# Side-chain swaps in a minibinder against a cyclic diguanosine monophosphate-binding protein

The target is a bacterial cyclic diguanosine monophosphate-binding protein.

Target sequence: MTERRRFSRIIYQAPALIEQGDSVMQATIQDLSLHGLRLQTEDAKSLDLSLPVEVGFSFTQSEQVVQLRASIVLITGNEIRLKINNIDLESISQLKRFIELNVGNDELLHRELEHLANLGEE

Starting binder sequence: MSKKELVRLLRRLAERKSKRNPNFELKFFYNIIKNTYIIIDIDDEVVEETKDFKKFYRLGLERATN

In silico complex, binder last:
Amino acid sequence: MTERRRFSRIIYQAPALIEQGDSVMQATIQDLSLHGLRLQTEDAKSLDLSLPVEVGFSFTQSEQVVQLRASIVLITGNEIRLKINNIDLESISQLKRFIELNVGNDELLHRELEHLANLGEE
Amino acid sequence: MSKKELVRLLRRLAERKSKRNPNFELKFFYNIIKNTYIIIDIDDEVVEETKDFKKFYRLGLERATN
């Protein structure tokens, strides 16, 4: 049942690259949460809904690219809704920080963020 | 070394091997659904998956240095 849980969505608009196999396309992020990503792209029809995608983008003021692996939930016109399955290990701290700063006291979400790879706390 | 520093070393070693071997690539991800560490190869296949960071690091190092 945890895969049905919805976390707060953060409105965030930034350019992104979506990769599937040898295909690479430009898209614009519209919002994100811990487990989900919504994007716009003119090339949405070229995606195979049955295959995973990789998404790369950078947060404002960061030189480091955040990389995610995701599955496609739904495509409607130019809108793509993704479920995030995997986060690049070096991207986790950036994603956690962004979410923590943009979501208030959501105790369940903060607990879930603490379970994400505890790379700095041995 | 912290886990973060170990992952950076592992990534550097894998990238160095990739530069000398065009048929080699490793990506190091975290599965946020299962809360596992995963290693993905050049064919986009998960080749290692474990909840244990020490095992993840040992297996990753082995693949990146052999």
């Amino acid at each position: 049942m945890t895969e049905r849980r919805r976390f707060s969505r953060i409105i965030y608009q930034a350019p992104a690259l979506i990769e599937q196999g040898d295909s690479v396309m430009q898209a614009t992020i519209q919002d994100l949460s811990l487990h989900g990503l919504r994007l716009q792209t003119e090339d949405a029809k070229s995606l195979d809904l049955s295959l995973p995608v990789e998404v790369g983008f950078s947060f404002t003021q960061s030189e480091q690219v955040v990389q995610l692996r995701a599955s496609i939930v739904l495509i409607t016109g130019n809108e793509i809704r993704l479920k995030i399955n995997n986060i690049d290990l070096e991207s986790i701290s950036q994603l956690k920080r962004f979410i923590e700063l943009n979501v208030g006291n959501d105790e369940l979400l903060h607990r879930e963020l603490e379970h994400l790879a505890n790379l700095g706390e041995e | 070394m912290s886990k973060k520093e170990l992952v950076r070393l592992l990534r550097r070693l894998a990238e160095r091997k990739s530069k000398r071997n065009p048929n080699f690539e490793l990506k190091f991800f975290y599965n946020i659904i299962k809360n596992t560490y995963i290693i993905i190869d050049i064919d986009d296949e998960v080749v290692e998956e474990t909840k244990d960071f020490k095992k993840f690091y040992r297996l990753g190092l082995e693949r990146a240095t052999n």

All structures and binding effects here are model predictions, and experiments might show something different.

## I32S

In the starting binder, our first parent, loop residue I32 rests against target H35, I84, N85 and I87 and forms a backbone hydrogen bond with N85. After I32S, the binder is predicted to hold the target far more loosely. No reliable bound arrangement emerges, probably because small, polar serine cannot cover this partly hydrophobic patch. The parent stays until a mutant improves on it.

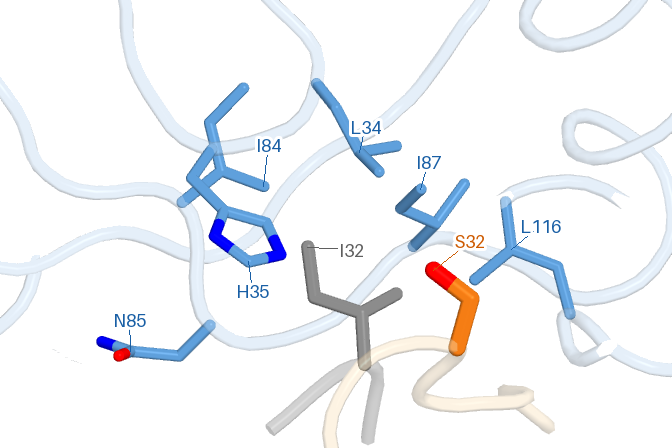
I32S overlaid on the parent's pose near target H35, I84 and I87, with the old side chain gray, the new one orange and target residues blue. These views use one predicted model apiece and draw its polar contacts as dashes; some don't hold up in repeat predictions, and the text doesn't count them.

## Y30Q and Y37M

Binder Y30, on the first strand, bonds to the backbone of target I87 and touches L89, I92 and L116. Binder Y37, on the second, meets target L89 and L119. The model reports greatly impaired binding for this pair. Q30 keeps all but the L89 contact, while M37 only grazes L89. Losing two aromatic rings likely thins the packing, though their shares cannot be separated.

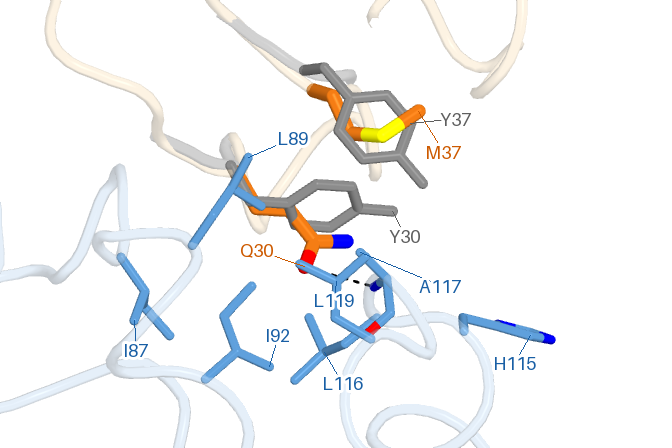
Y30Q and Y37M beside target I87, L89, I92, L116 and L119.

## N31H and I38P

On the binder's strands, N31 brushes target N85 and N86, and I38 leans on N86. These swaps are expected to make it bind much worse, and its placement becomes uncertain. Proline lacks a backbone NH and may disrupt the second strand, but the histidine could also contribute.

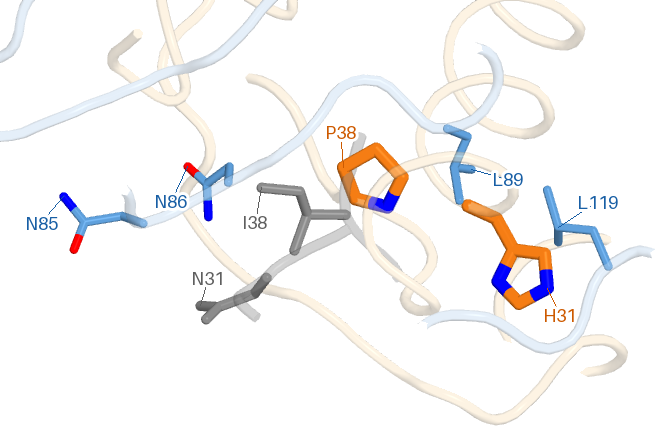
N31H and I38P overlaid on the parent's pose near target N85 and N86.

## Y37Q

This mutant changes only binder Y37, which lies against target L89 and L119. With glutamine there, predicted binding weakens sharply. Q37 still reaches L119 but leaves L89, and binder I33 loses target K83. A flexible amide seems a poor substitute for a ring beside these leucines.

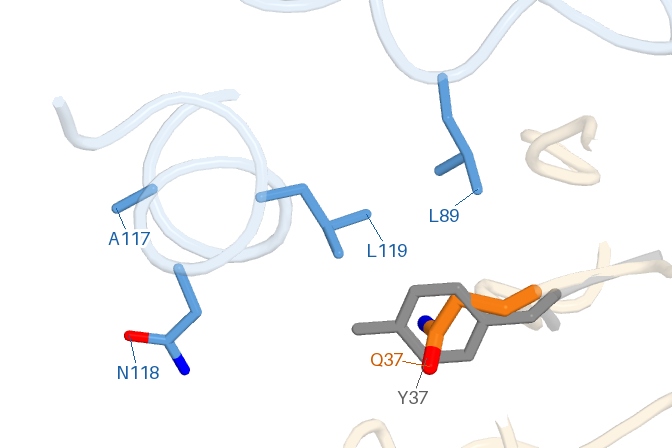
Y37Q with target L89, A117, N118 and L119.

## F29T

Binder F29, on the first strand, spans target L68, R69, N86, I87 and D88. After F29T, the modelled grip is looser than the parent's. T29 reaches only D88, and binder K27, I38 and I40 lose their respective contacts with target E54, N86 and R69. The ring probably both covers this surface and helps seat its neighbors.

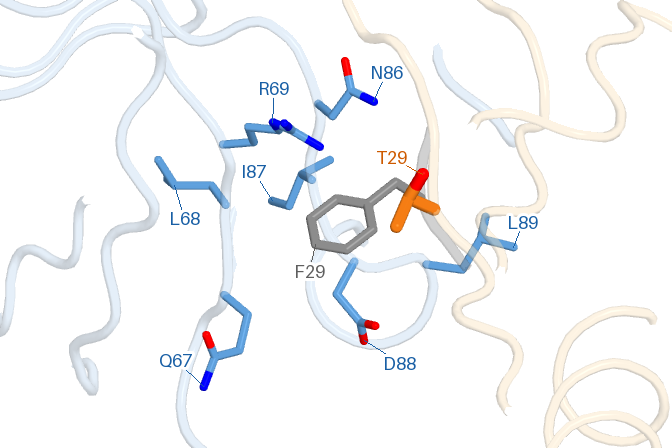
F29T among target L68, R69, N86, I87 and D88.

## F28R and I40M

Binder F28, on the first strand, forms a backbone hydrogen bond with target L89, while I40, on the second, touches target R69. The prediction for this pair is severely impaired binding, with no dependable pose. Arginine could make the same backbone bond, so the cost may lie in replacing a hydrophobic ring with a charge, although neither swap is tested alone.

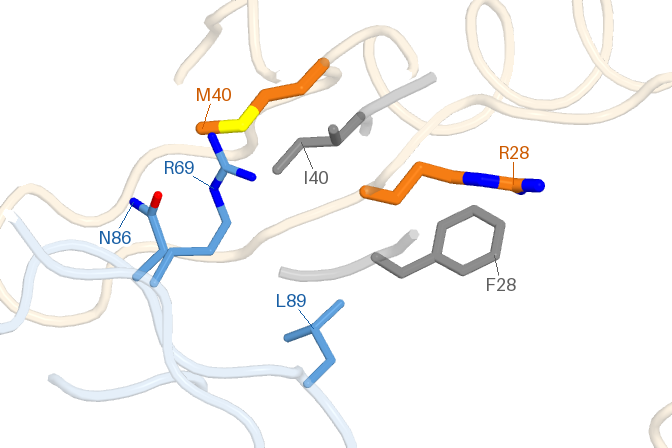
F28R and I40M overlaid on the parent's pose near target R69, N86 and L89.

## N35G and D44G

Binder N35, on the second strand, skims target H115 and L116. Binder loop residue D44 forms a salt bridge with target R69 but sits near the like-charged E54. The two glycines make the design bind worse in the model. G35 has no stable contact, and G44 scarcely reaches R69. The lost salt bridge or a floppier backbone could be responsible.

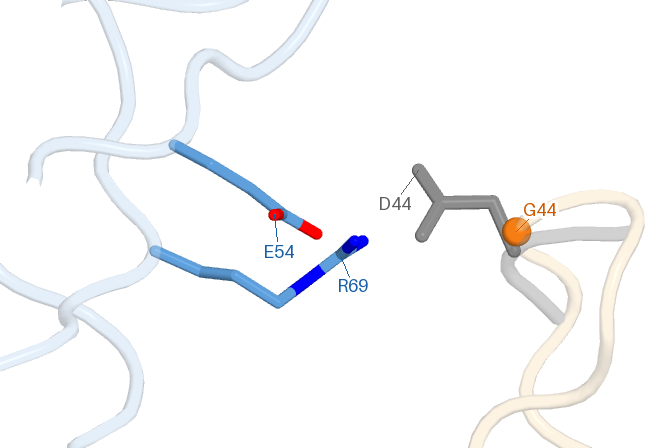
D44G beside target E54 and R69.

## R8A and I32E

Binder R8, on the first helix, lightly touches target E90, and I32 covers the patch around target I84 and I87. With both swaps applied, binding is expected to weaken greatly. The model cannot place this mutant reliably. Burying a carboxylate at position 32 is a plausible cause, consistent with I32S, though R8A may add to it.

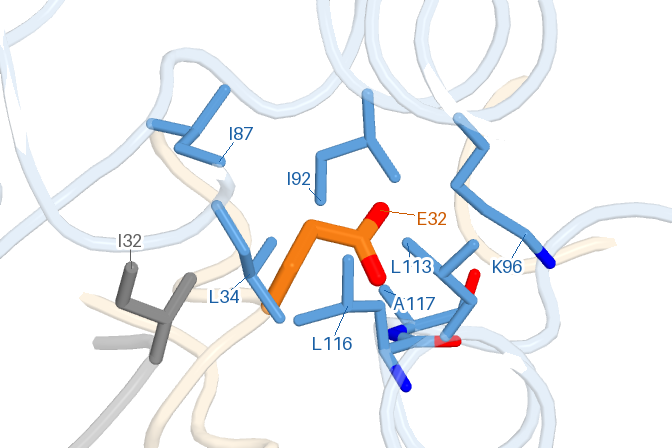
I32E overlaid on the parent's pose near target L34, I87, I92 and L116.

## R8P and F56R

Binder R8 sits at the edge of target E90, while F56, on the second helix, meets target L89. After these swaps, the computed hold is far looser, and no clear pose remains. Proline can break a helix and arginine brings charge to a hydrophobic contact, so either might explain it.

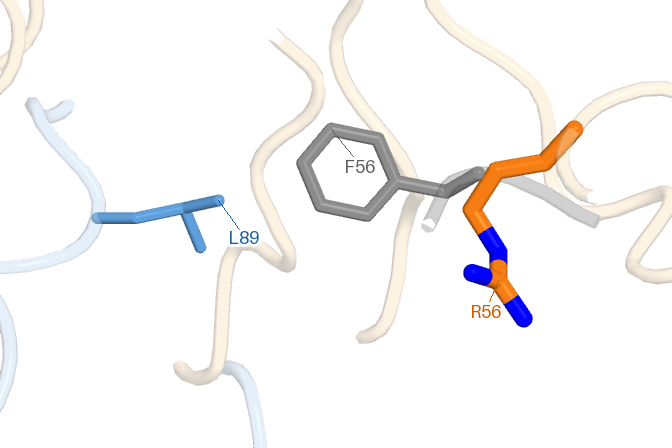
F56R overlaid on the parent's pose beside target L89.

## I40V

Binder I40 rests against target R69, and valine shortens it by one carbon. The model reports essentially unaltered binding. V40 only brushes R69, and binder I33 loses target K83, suggesting that neither contact needs to be snug. The swap is not kept.

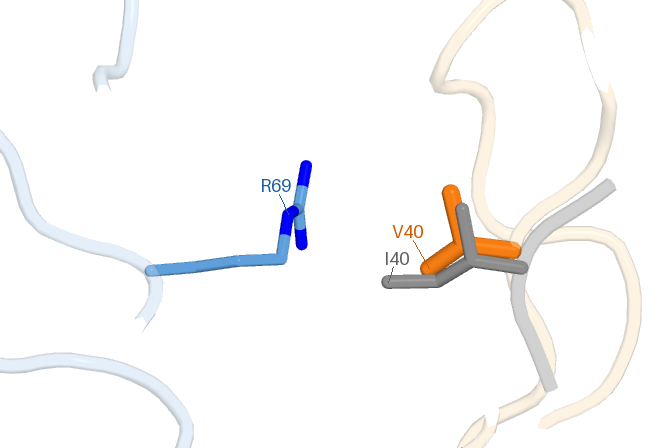
I40V next to target R69.

## I32K

Here lysine replaces the binder isoleucine lying against target H35, I84, N85 and I87. The swap is predicted to make binding far worse, leaving no trustworthy pose. Serine, glutamate and lysine all fare badly, which points to a need for hydrophobic bulk rather than either charge.

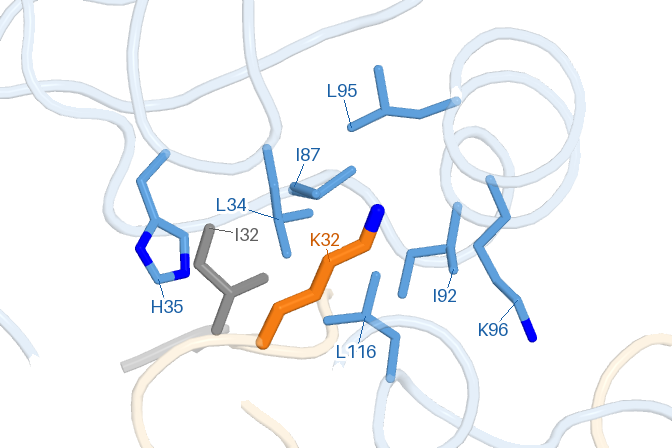
I32K overlaid on the parent's pose near target L34, H35, I87 and I92.

## N31D and I33Y

Binder N31 grazes target N85 and N86, and loop residue I33 touches only target K83. When both are swapped, predicted binding strengthens. D31 remains in light contact, while Y33 reaches target H35, K83 and N85 and hydrogen-bonds to the backbone of I84. Binder I32 gives up target H35. Tyrosine's reach and hydroxyl plausibly help, but this comparison cannot divide the credit. This mutant becomes the parent.

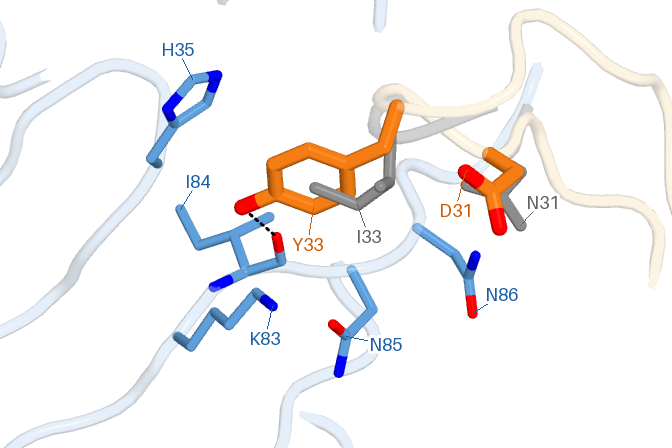
N31D and I33Y with target H35, K83, I84, N85 and N86.

## N35T and Y37F

In the new parent, N35 skims target H115 and L116, and Y37 contacts target L89 and A117. After these swaps, the binder is expected to hold on about as tightly. T35 makes no lasting contact, and F37 lies against L89 and L119. Binder R8 loses a salt bridge to target E90, and Y30 loses target L89. The ring at position 37 seems to matter more than its hydroxyl. Neither swap is kept.

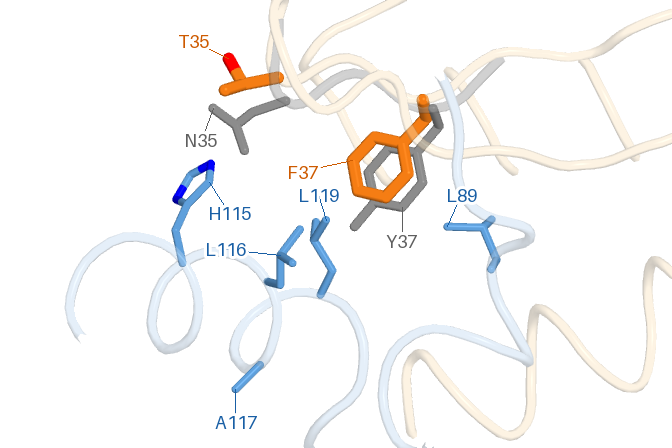
N35T and Y37F near target L89, H115, L116, A117 and L119.

## F29I and Y30G

Binder F29 covers target L68, R69 and N86 through D88, while Y30 meets target L89, I92, L116 and A117. The computed result is heavily impaired binding. I29 loses L68 and R69, and G30 retains only its backbone bond to target I87. Elsewhere, some contacts form, but binder K4 and I32 lose backbone bonds to target L119 and N85, respectively. Strand pairing apparently needs large side chains to support it.

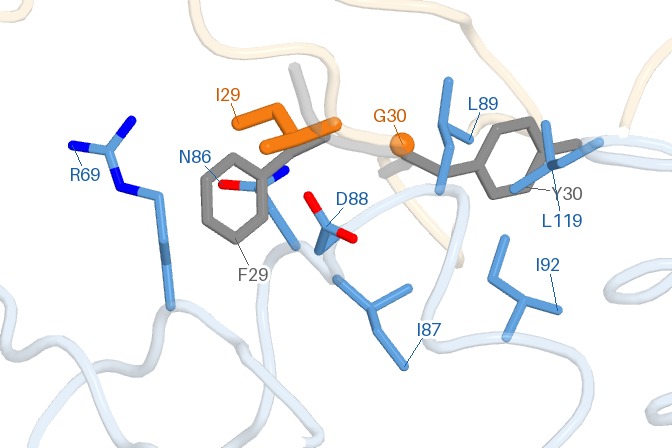
F29I and Y30G among target R69, N86, I87, D88, L89 and I92.

## K3L and I40K

Binder K3, on the first helix, touches target L119, and I40 touches target R69. These swaps make modelled binding much worse, and the pose is unresolved. Lysine at position 40 may repel R69, as the tolerated valine would not, but K3L cannot be excluded.

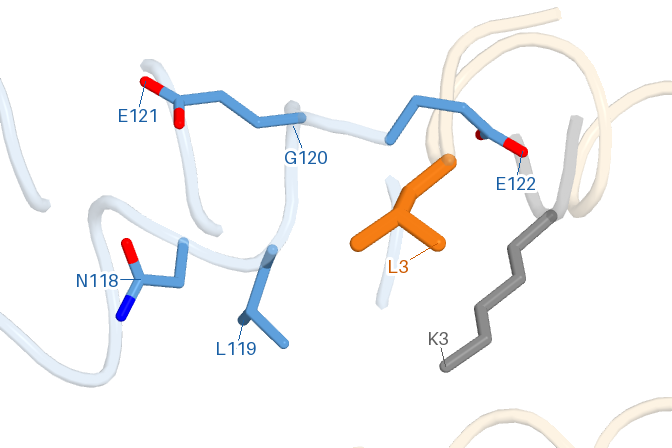
K3L overlaid on the parent's pose near target L119, E121 and E122.

## D31N

This swap restores asparagine at binder position 31, in light contact with target N85 and N86, while keeping Y33. With it, binding is predicted to weaken, so the aspartate contributes in its own right and stays. N31 touches the same residues just as lightly, and Y33 even gains packing against target I84. The contacts do not explain the difference.

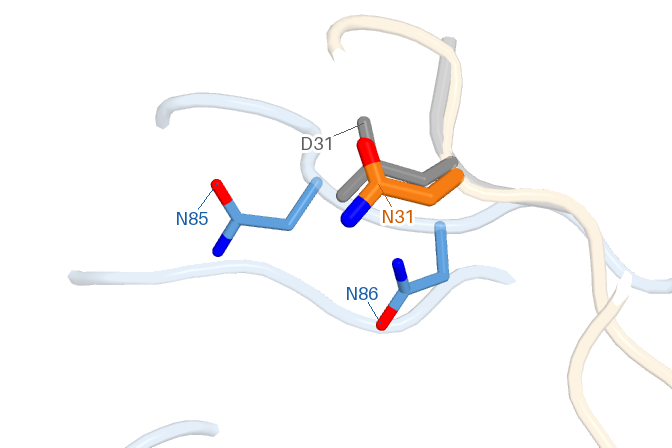
D31N beside target N85 and N86.

## F29K and Y37L

Binder F29 spans target L68, R69 and N86 through D88, and Y37 meets target L89 and A117. After both swaps, the predicted hold is far looser. K29 leaves L68 and R69 and forms a salt bridge with target E54, while binder K27 loses its own bridge there. L37 keeps only L89. Exchanging one salt bridge for another probably does little to repay the loss of two rings.

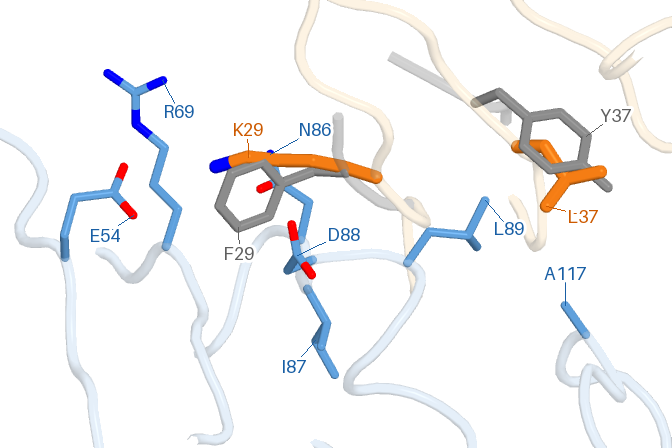
F29K and Y37L with target E54, R69, L89 and A117.

## Y30W

Binder Y30 pairs with the backbone of target I87 and touches L89, I92, L116 and A117. For tryptophan, the model reports greatly improved binding. W30 keeps all of these contacts except L89, and binder I32 gains packing against target H35 and N85. The larger ring likely fills this hydrophobic space better and may settle the neighboring loop. The swap is carried forward.

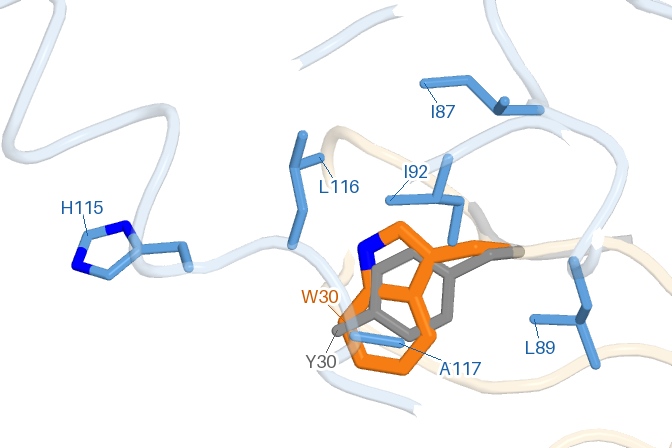
Y30W among target I87, L89, I92, L116 and A117.

## The design with Y30W, N31D and I33Y

The best design in the series carries these three swaps and is predicted to bind far better than the start, with a confidently modelled interface.

Final binder sequence: MSKKELVRLLRRLAERKSKRNPNFELKFFWDIYKNTYIIIDIDDEVVEETKDFKKFYRLGLERATN

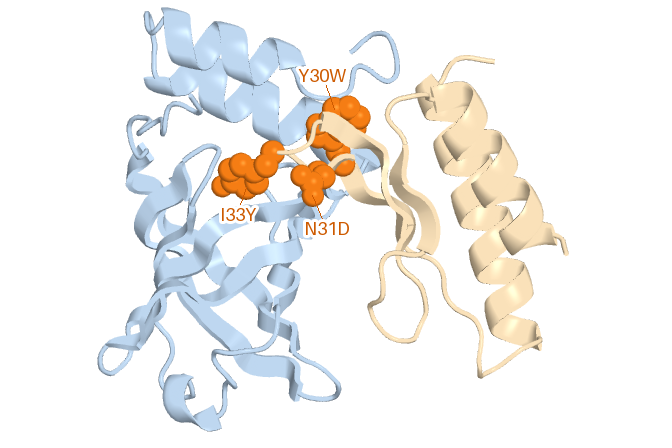
The whole final complex, with the target pale blue, the binder pale orange, and binder W30, D31 and Y33 as orange spheres.

## What this target wants from a binder

The predictions favor a strand and loop that pair with the target's backbone, joining binder positions 28, 30 and 32 to target L89, I87 and N85. Large hydrophobic side chains appear to carry this interface: phenylalanine at 29 across target R69 and N86 through D88, tryptophan at 30 against target I92, L116 and A117, and isoleucine at 32 beside target I84 and I87. Position 37 favors an aromatic ring next to target L89, with tyrosine or phenylalanine both serving.

Aspartate is favored over asparagine at binder position 31, and it hydrogen-bonds to target N86 in the final model. Binder Y33 and the salt bridge from D44 to target R69 look useful, though neither is isolated by a direct comparison. Position 40 accepts isoleucine or valine.

The predictions argue against polar or charged residues at 32 and against removing the rings at 29, 30 or 37. On the less certain evidence of paired swaps, they also discourage proline within the binder's helices and strands, and positive charge at 28, 40 or 56.